Designing a minibinder against HupF

A cysteine in a loop at the very start of the chain marks this site on HupF, a hydrogenase assembly protein from Actinomycetes. The site also takes in a group of strands bearing a histidine and a helix with a largely hydrophobic face. The binder is a helical protein of 92 residues.

The target sequence, which may be one domain of the protein: MCLGIPGELVDTVDEQPDLAVVMVSGVRRKINVALLSDQDLRLGDWVLVHVGFALSKISEDEARAVLSFLSSLGTPYDDELNALRESNIG

The starting binder: SKLLEEIKKIYEKIMEKAEELLEKAEEGKISAREVVDEFIDEFKDIFDESVLAKARRKALKILSKGAGPIEVELALAQMTFEFRKALLKKLN

Co-folded model of the target and the binder:
Amino acid sequence: MCLGIPGELVDTVDEQPDLAVVMVSGVRRKINVALLSDQDLRLGDWVLVHVGFALSKISEDEARAVLSFLSSLGTPYDDELNALRESNIG
Amino acid sequence: SKLLEEIKKIYEKIMEKAEELLEKAEEGKISAREVVDEFIDEFKDIFDESVLAKARRKALKILSKGAGPIEVELALAQMTFEFRKALLKKLN
């Protein structure tokens, strides 16, 4: 499923500049941000996430609108969230 | 509402086409560039040229990193997002 989900940057990963911690609907996940290396990502920025990669920087308004729409889709969105929760076991 | 239901139907077509092109690329039937071109062409009558151009540009940026299965999937996800943004603007 080619479904990008918005997430908020909430932390960095020491000594690994290509990784960041992104909060996706209450789930923290290390995400590869190398595609955005030409941008100054800061904590609190929003990104579009798919298959463990940040694809683009998005606005908070865009993120909120998209998350609301995605939640209305039901099963495909729920499945993506559950996969993220299961993979985030430390 | 009727507009929201129309938007959801268009979005379902976008997701269906994305999965179709991803499968064709995984089977080696089309190239990564053809995925982008065919996806854009499928929806050229629905979205303005500015939306289509942005989606294409961002997809090709991802493909500049490589044209393997992961990059194709990420490019499709990026184009889907651009189309979704354009659809959601119609609700406001």

Every structure and binding outcome described here is computed, and none is measured. Each round makes substitutions in the reference, the best design so far, and is judged against it.

What happens with E73W, in the binder's fourth helix? The design ranks worse. Glu73 lies against the target's His50 and hydrogen-bonds to it, whereas the tryptophan variant cannot be placed reliably. A bulky ring that cannot accept that hydrogen bond is probably a poor partner for the histidine.

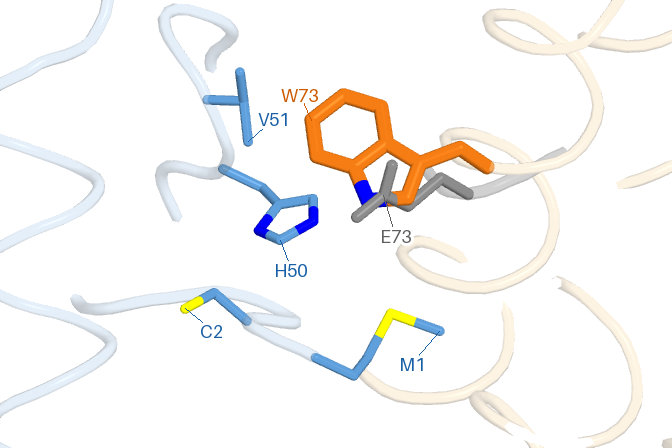
E73W, with the old side chain in gray, the new one in orange, and target residues Met1, Cys2, His50 and Val51 in blue. Only one of the repeated predictions is pictured each time, with dashes for its possible hydrogen bonds; the discussion ignores those that don't recur across predictions.

How does the neighboring substitution L74I fare? It is computed to be unfavorable. Leu74 rests on the target's strands at His50, Val51, Phe53 and Leu55, and with isoleucine the binder's position becomes uncertain. The two side chains are equal in size, so branching next to the backbone may be what spoils the fit.

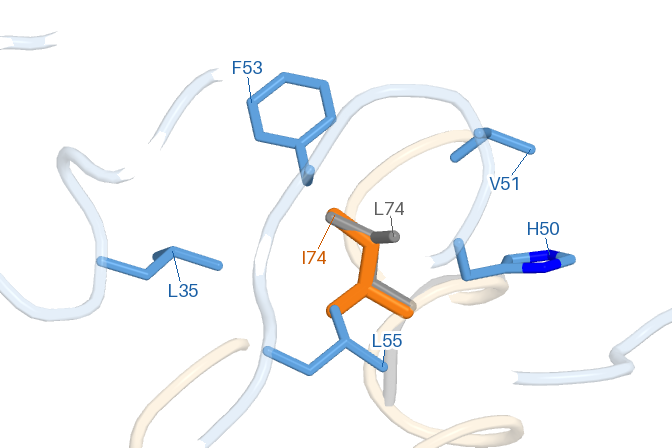
L74I, overlaid on the earlier design's pose, with target residues His50, Val51, Phe53 and Leu55.

What does E19F do in the binder's first helix? By the model, the variant is less likely to bind. Glu19 only grazes the target's Met1, and phenylalanine yields no dependable arrangement of the complex. So faint an original contact does little to explain the loss.

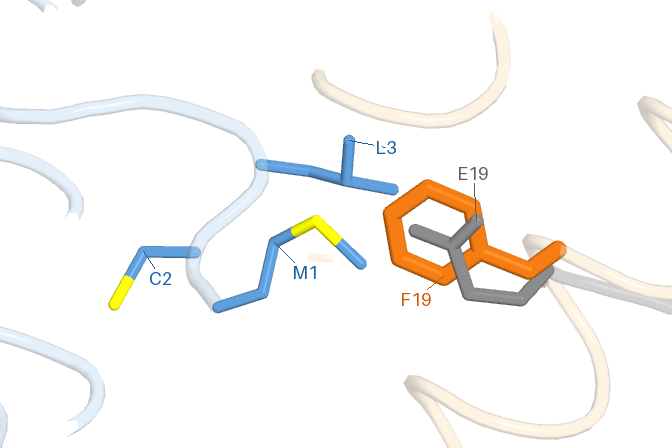
E19F beside the target's Met1, Cys2 and Leu3.

What comes of E73I? This variant ranks worse. Isoleucine cannot reproduce the glutamate's hydrogen bond to the target's His50, and the model finds no settled placement. Two differently shaped hydrophobic residues now give the same result, which suggests that the polar contact matters.

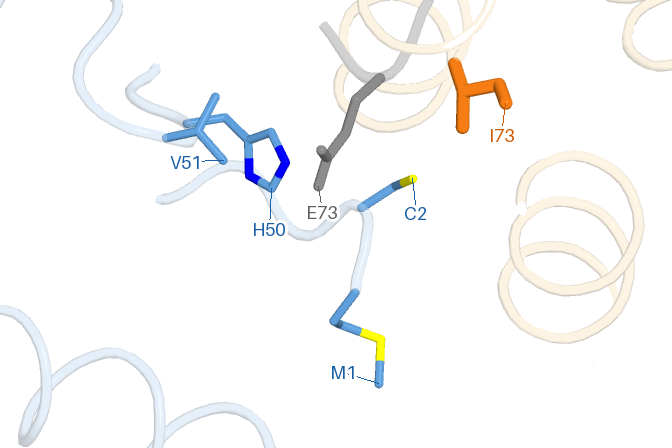
E73I, overlaid on the earlier design's pose, near the target's Cys2, His50 and Val51.

How does the design respond to L88Y, near the end of its fourth helix? It is predicted to bind more weakly. Leu88 sits against Ala65, Val66 and Phe69 of the target helix, while the tyrosine variant has no trustworthy docking position. A larger ring with a polar tip may not suit this hydrophobic patch.

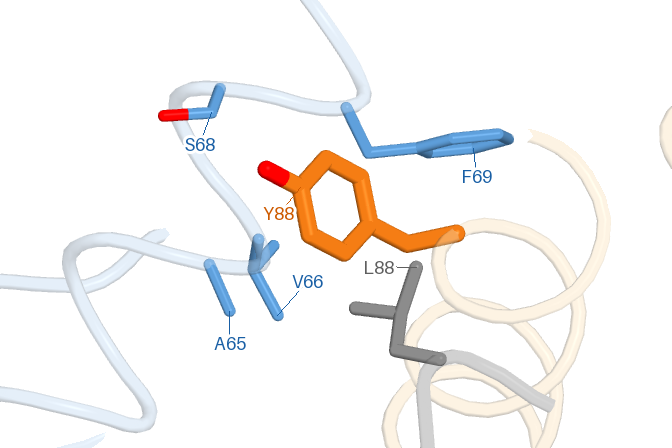
L88Y with target residues Ala65, Val66, Ser68 and Phe69.

What is the effect of E19D, which shortens a side chain by one carbon? The design ranks far better and becomes the reference. Where glutamate merely brushes the target's Met1, aspartate hydrogen-bonds to its backbone. The binder's Ile7 also gains contact with the target's Phe69. The shorter, less flexible side chain plausibly holds its carboxylate at a good distance from the start of the target chain.

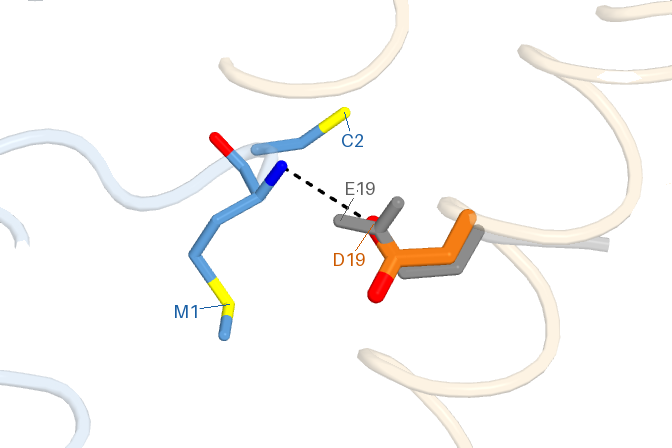
E19D next to the target's Met1 and Cys2.

What follows from D19Y at the same position? It is computed to be strongly unfavorable. Tyrosine leans on the target's Met1 but gives up the backbone hydrogen bond, and a new contact between binder Ile70 and target Val51 does not compensate. Taken with glutamate and phenylalanine, this points to a preference for a short hydrogen-bond acceptor, and Asp19 stays.

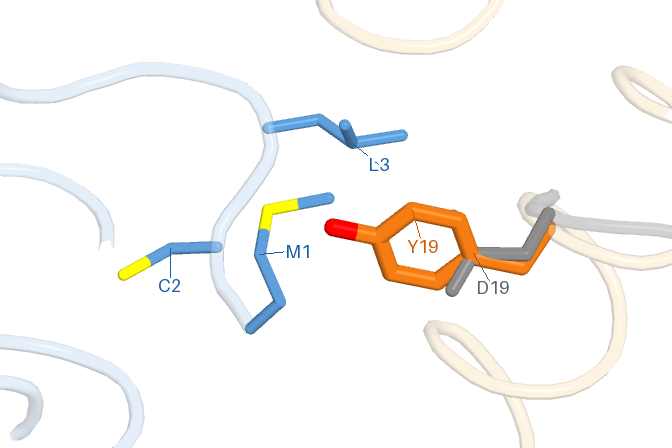
D19Y alongside target residues Met1, Cys2 and Leu3.

How does I70K, early in the binder's fourth helix, compare? Predicted binding is much weaker. Ile70 touches the target's Phe53, and lysine reaches both Phe53 and Val51. Both partners are hydrophobic, so the cost of bringing a charge near them probably outweighs the extra reach.

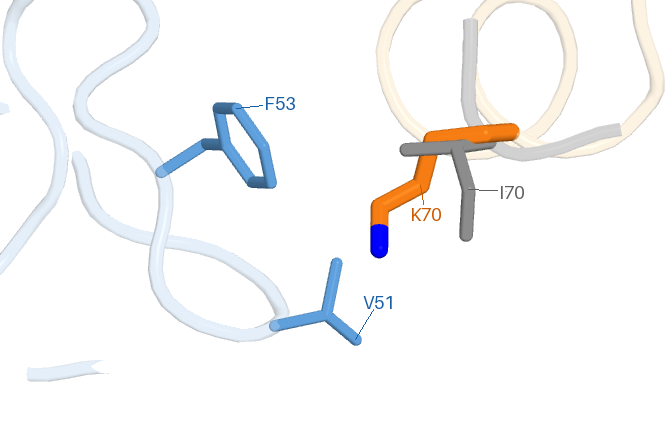
I70K with the target's Val51 and Phe53.

What does A77T do in the middle of that helix? It ranks far worse. Ala77 sits against the target's His50. Threonine keeps that contact, hydrogen-bonds to the histidine and also touches the target's Cys2 and Leu55, while binder Thr80 gains a hydrogen bond to the Cys2 backbone. These additions do not explain the loss, though a branched side chain may crowd the spot, and threonine favors helices less than alanine does.

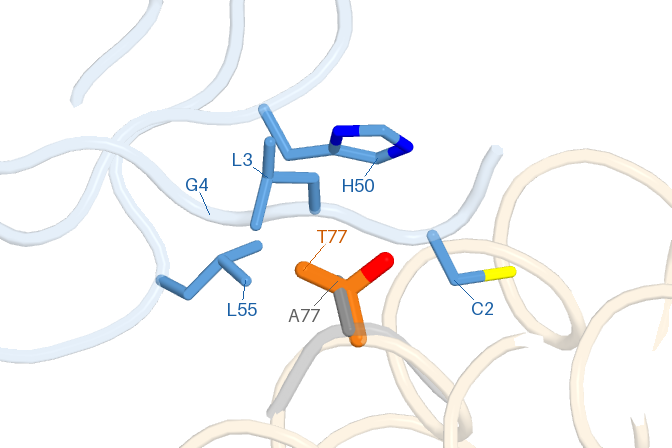
A77T among target residues Cys2, Leu3, Gly4, His50 and Leu55.

What if K61E, in the third helix, is combined with F81Y, in the fourth? The model finds this variant much less likely to bind. Lys61 forms a salt bridge with the target's Asp38, whereas Glu61 has no lasting partner. Tyr81 keeps the phenylalanine's contacts with target Leu48 and Ile58, but binder Lys85 no longer rests against target Glu62. Charge repulsion and a partly buried hydroxyl are both possible causes, and this round cannot separate them.

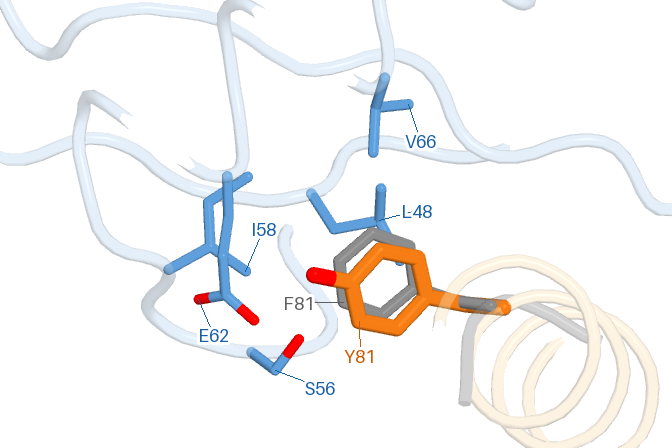
F81Y with the target's Leu48, Ser56, Ile58, Glu62 and Val66.

How does M15L, in the first helix, fare together with A77T? The pair ranks worse, so neither is kept. Leu15 touches the target's Met1 and Leu3, as methionine does. Thr77 again extends beyond target His50 to Cys2 and Leu55, now without bonding to the histidine, and binder Thr80 again bonds to the Cys2 backbone. The loss is smaller than with A77T alone, hinting that leucine offsets part of it.

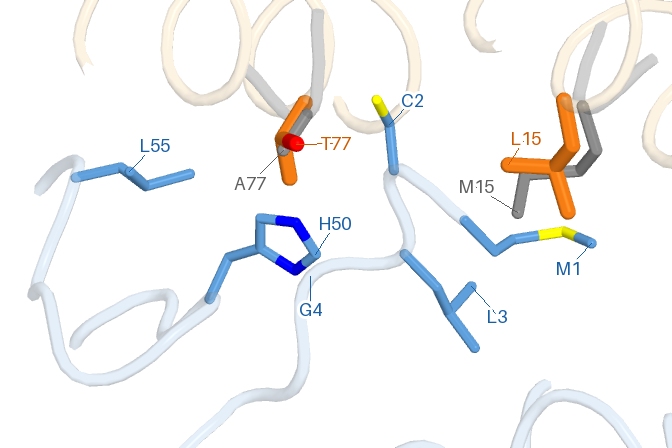
A77T and M15L near target residues Met1, Cys2, Leu3, His50 and Leu55.

What about R84L, in the fourth helix? The variant is predicted to bind much more tightly and takes over as the reference. Arg84 hydrogen-bonds to the backbone of the target's Gly4 and lies along Val66, Phe69 and Leu70. Leucine retains only the contacts with Val66 and Phe69. A likely reading is that removing a charge from this hydrophobic surface is worth more than the lost hydrogen bond.

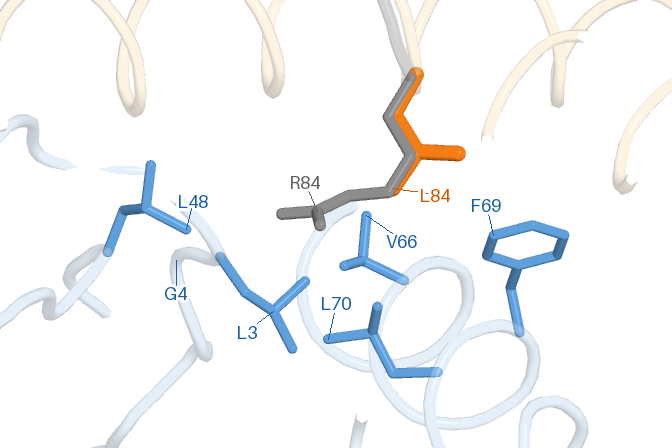
R84L with the target's Gly4, Val66, Phe69 and Leu70.

What results from pairing K8E with M15L in the first helix? The combination is computed to be favorable, and both substitutions enter the reference. Like lysine, Glu8 lies against the target's Phe69 and Leu73, but it hydrogen-bonds to the side chain of Ser72 instead of its backbone. Leu15 keeps target Met1 and Leu3 while losing Cys2, and binder Tyr11 loses touch with target Leu3. Either substitution, or both, could account for the gain.

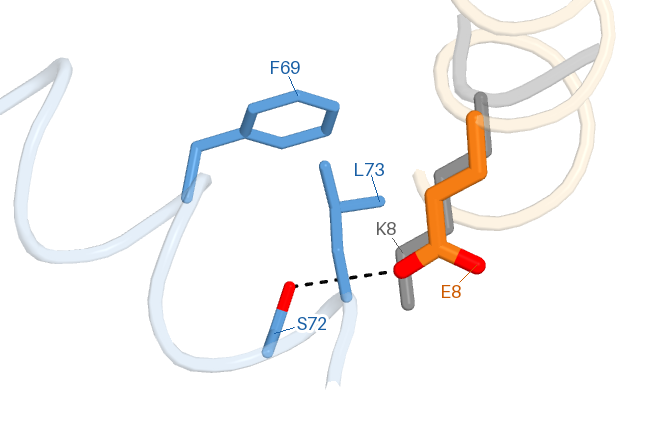
K8E beside target residues Phe69, Ser72 and Leu73.

Where does E12I, in the same helix, leave the design? It ranks about the same, and the reference stands. Glu12 has no consistent target partner, and isoleucine only skims the target's Leu73 and Pro76. Binder residues Asp19 and Thr80 gain contacts with the start of the target chain, while binder Tyr11 loses target Leu70. Position 12 seems too peripheral to matter much.

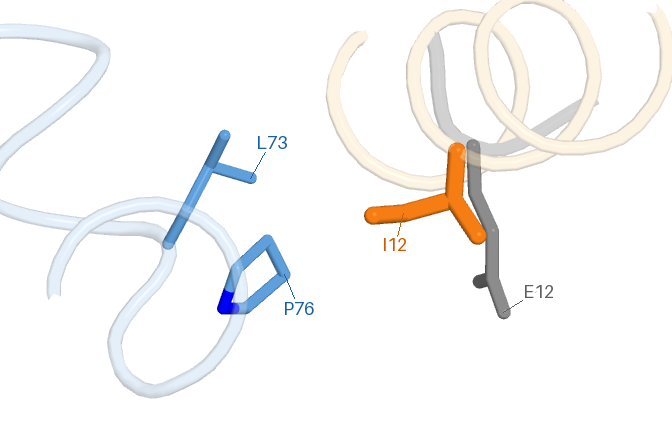
E12I near the target's Leu73 and Pro76.

How do L15D and L88F perform together? Binding is expected to be weaker. Asp15 trades leucine's hydrophobic contacts with target Met1 and Leu3 for contact with Cys2 and a hydrogen bond to its backbone. Phe88 meets the same target residues as leucine: Ala65, Val66 and Phe69. Among other shifts, binder Glu73 lies against target Val51 instead of His50. Either substitution may be responsible, although tyrosine's earlier result also argues against a ring at position 88.

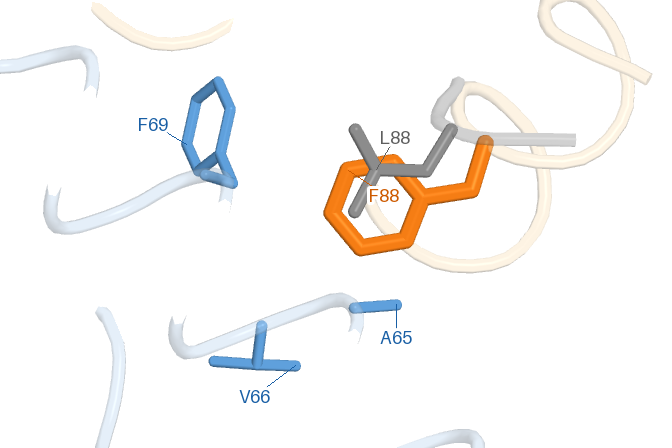
L88F with target residues Ala65, Val66 and Phe69.

What does E73V do to the reference? It ranks far worse. Valine cannot form the glutamate's hydrogen bond to the target's His50, and the model no longer positions the binder with any certainty. Large, medium and small hydrophobic residues all lose here, so the missing carboxylate is a likelier cause than size.

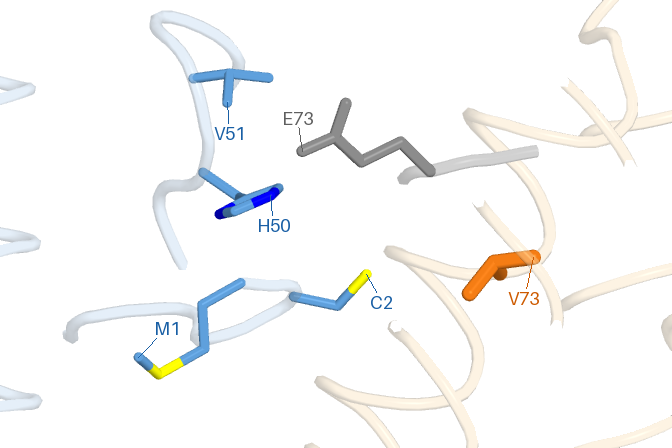
E73V, overlaid on the earlier design's pose, with the target's Cys2, His50 and Val51.

The best design overall carries K8E, M15L, E19D and R84L. It ranks far better than the start, and its interface is predicted with confidence.

Its sequence: SKLLEEIEKIYEKILEKADELLEKAEEGKISAREVVDEFIDEFKDIFDESVLAKARRKALKILSKGAGPIEVELALAQMTFEFLKALLKKLN

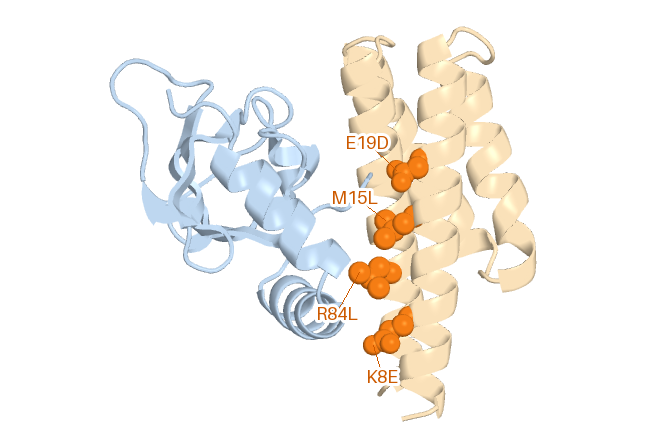
The final complex, with the target in pale blue, the binder in pale orange and the side chains changed by K8E, M15L, E19D and R84L as orange spheres.

The predictions favor a binder whose fourth helix carries much of the interface. Against the target's strands, they favor Glu73 as a hydrogen-bond partner for target His50, a small alanine at binder position 77, and the hydrophobic binder residues Ile70, Leu74 and Phe81. Against the target's Val66 and Phe69, they favor leucines at binder positions 84 and 88. The binder's Lys61 and Lys85 supply salt bridges to the target's Asp38 and Glu62.

In the binder's first helix, Tyr11 covers the target helix, and Glu8 and Leu15 are favored as a pair. Aspartate is the preferred residue tried at position 19, although its hydrogen bond to target Met1 is not among the final design's steady contacts. The predictions argue against hydrophobic replacements for Glu73, positive charges at 70 and 84, branching next to the backbone at 74 and 77, and aromatic rings at 19 and probably 88. Extra contacts alone are a poor guide on this target, where the shape and polarity of each side chain appear to count for more.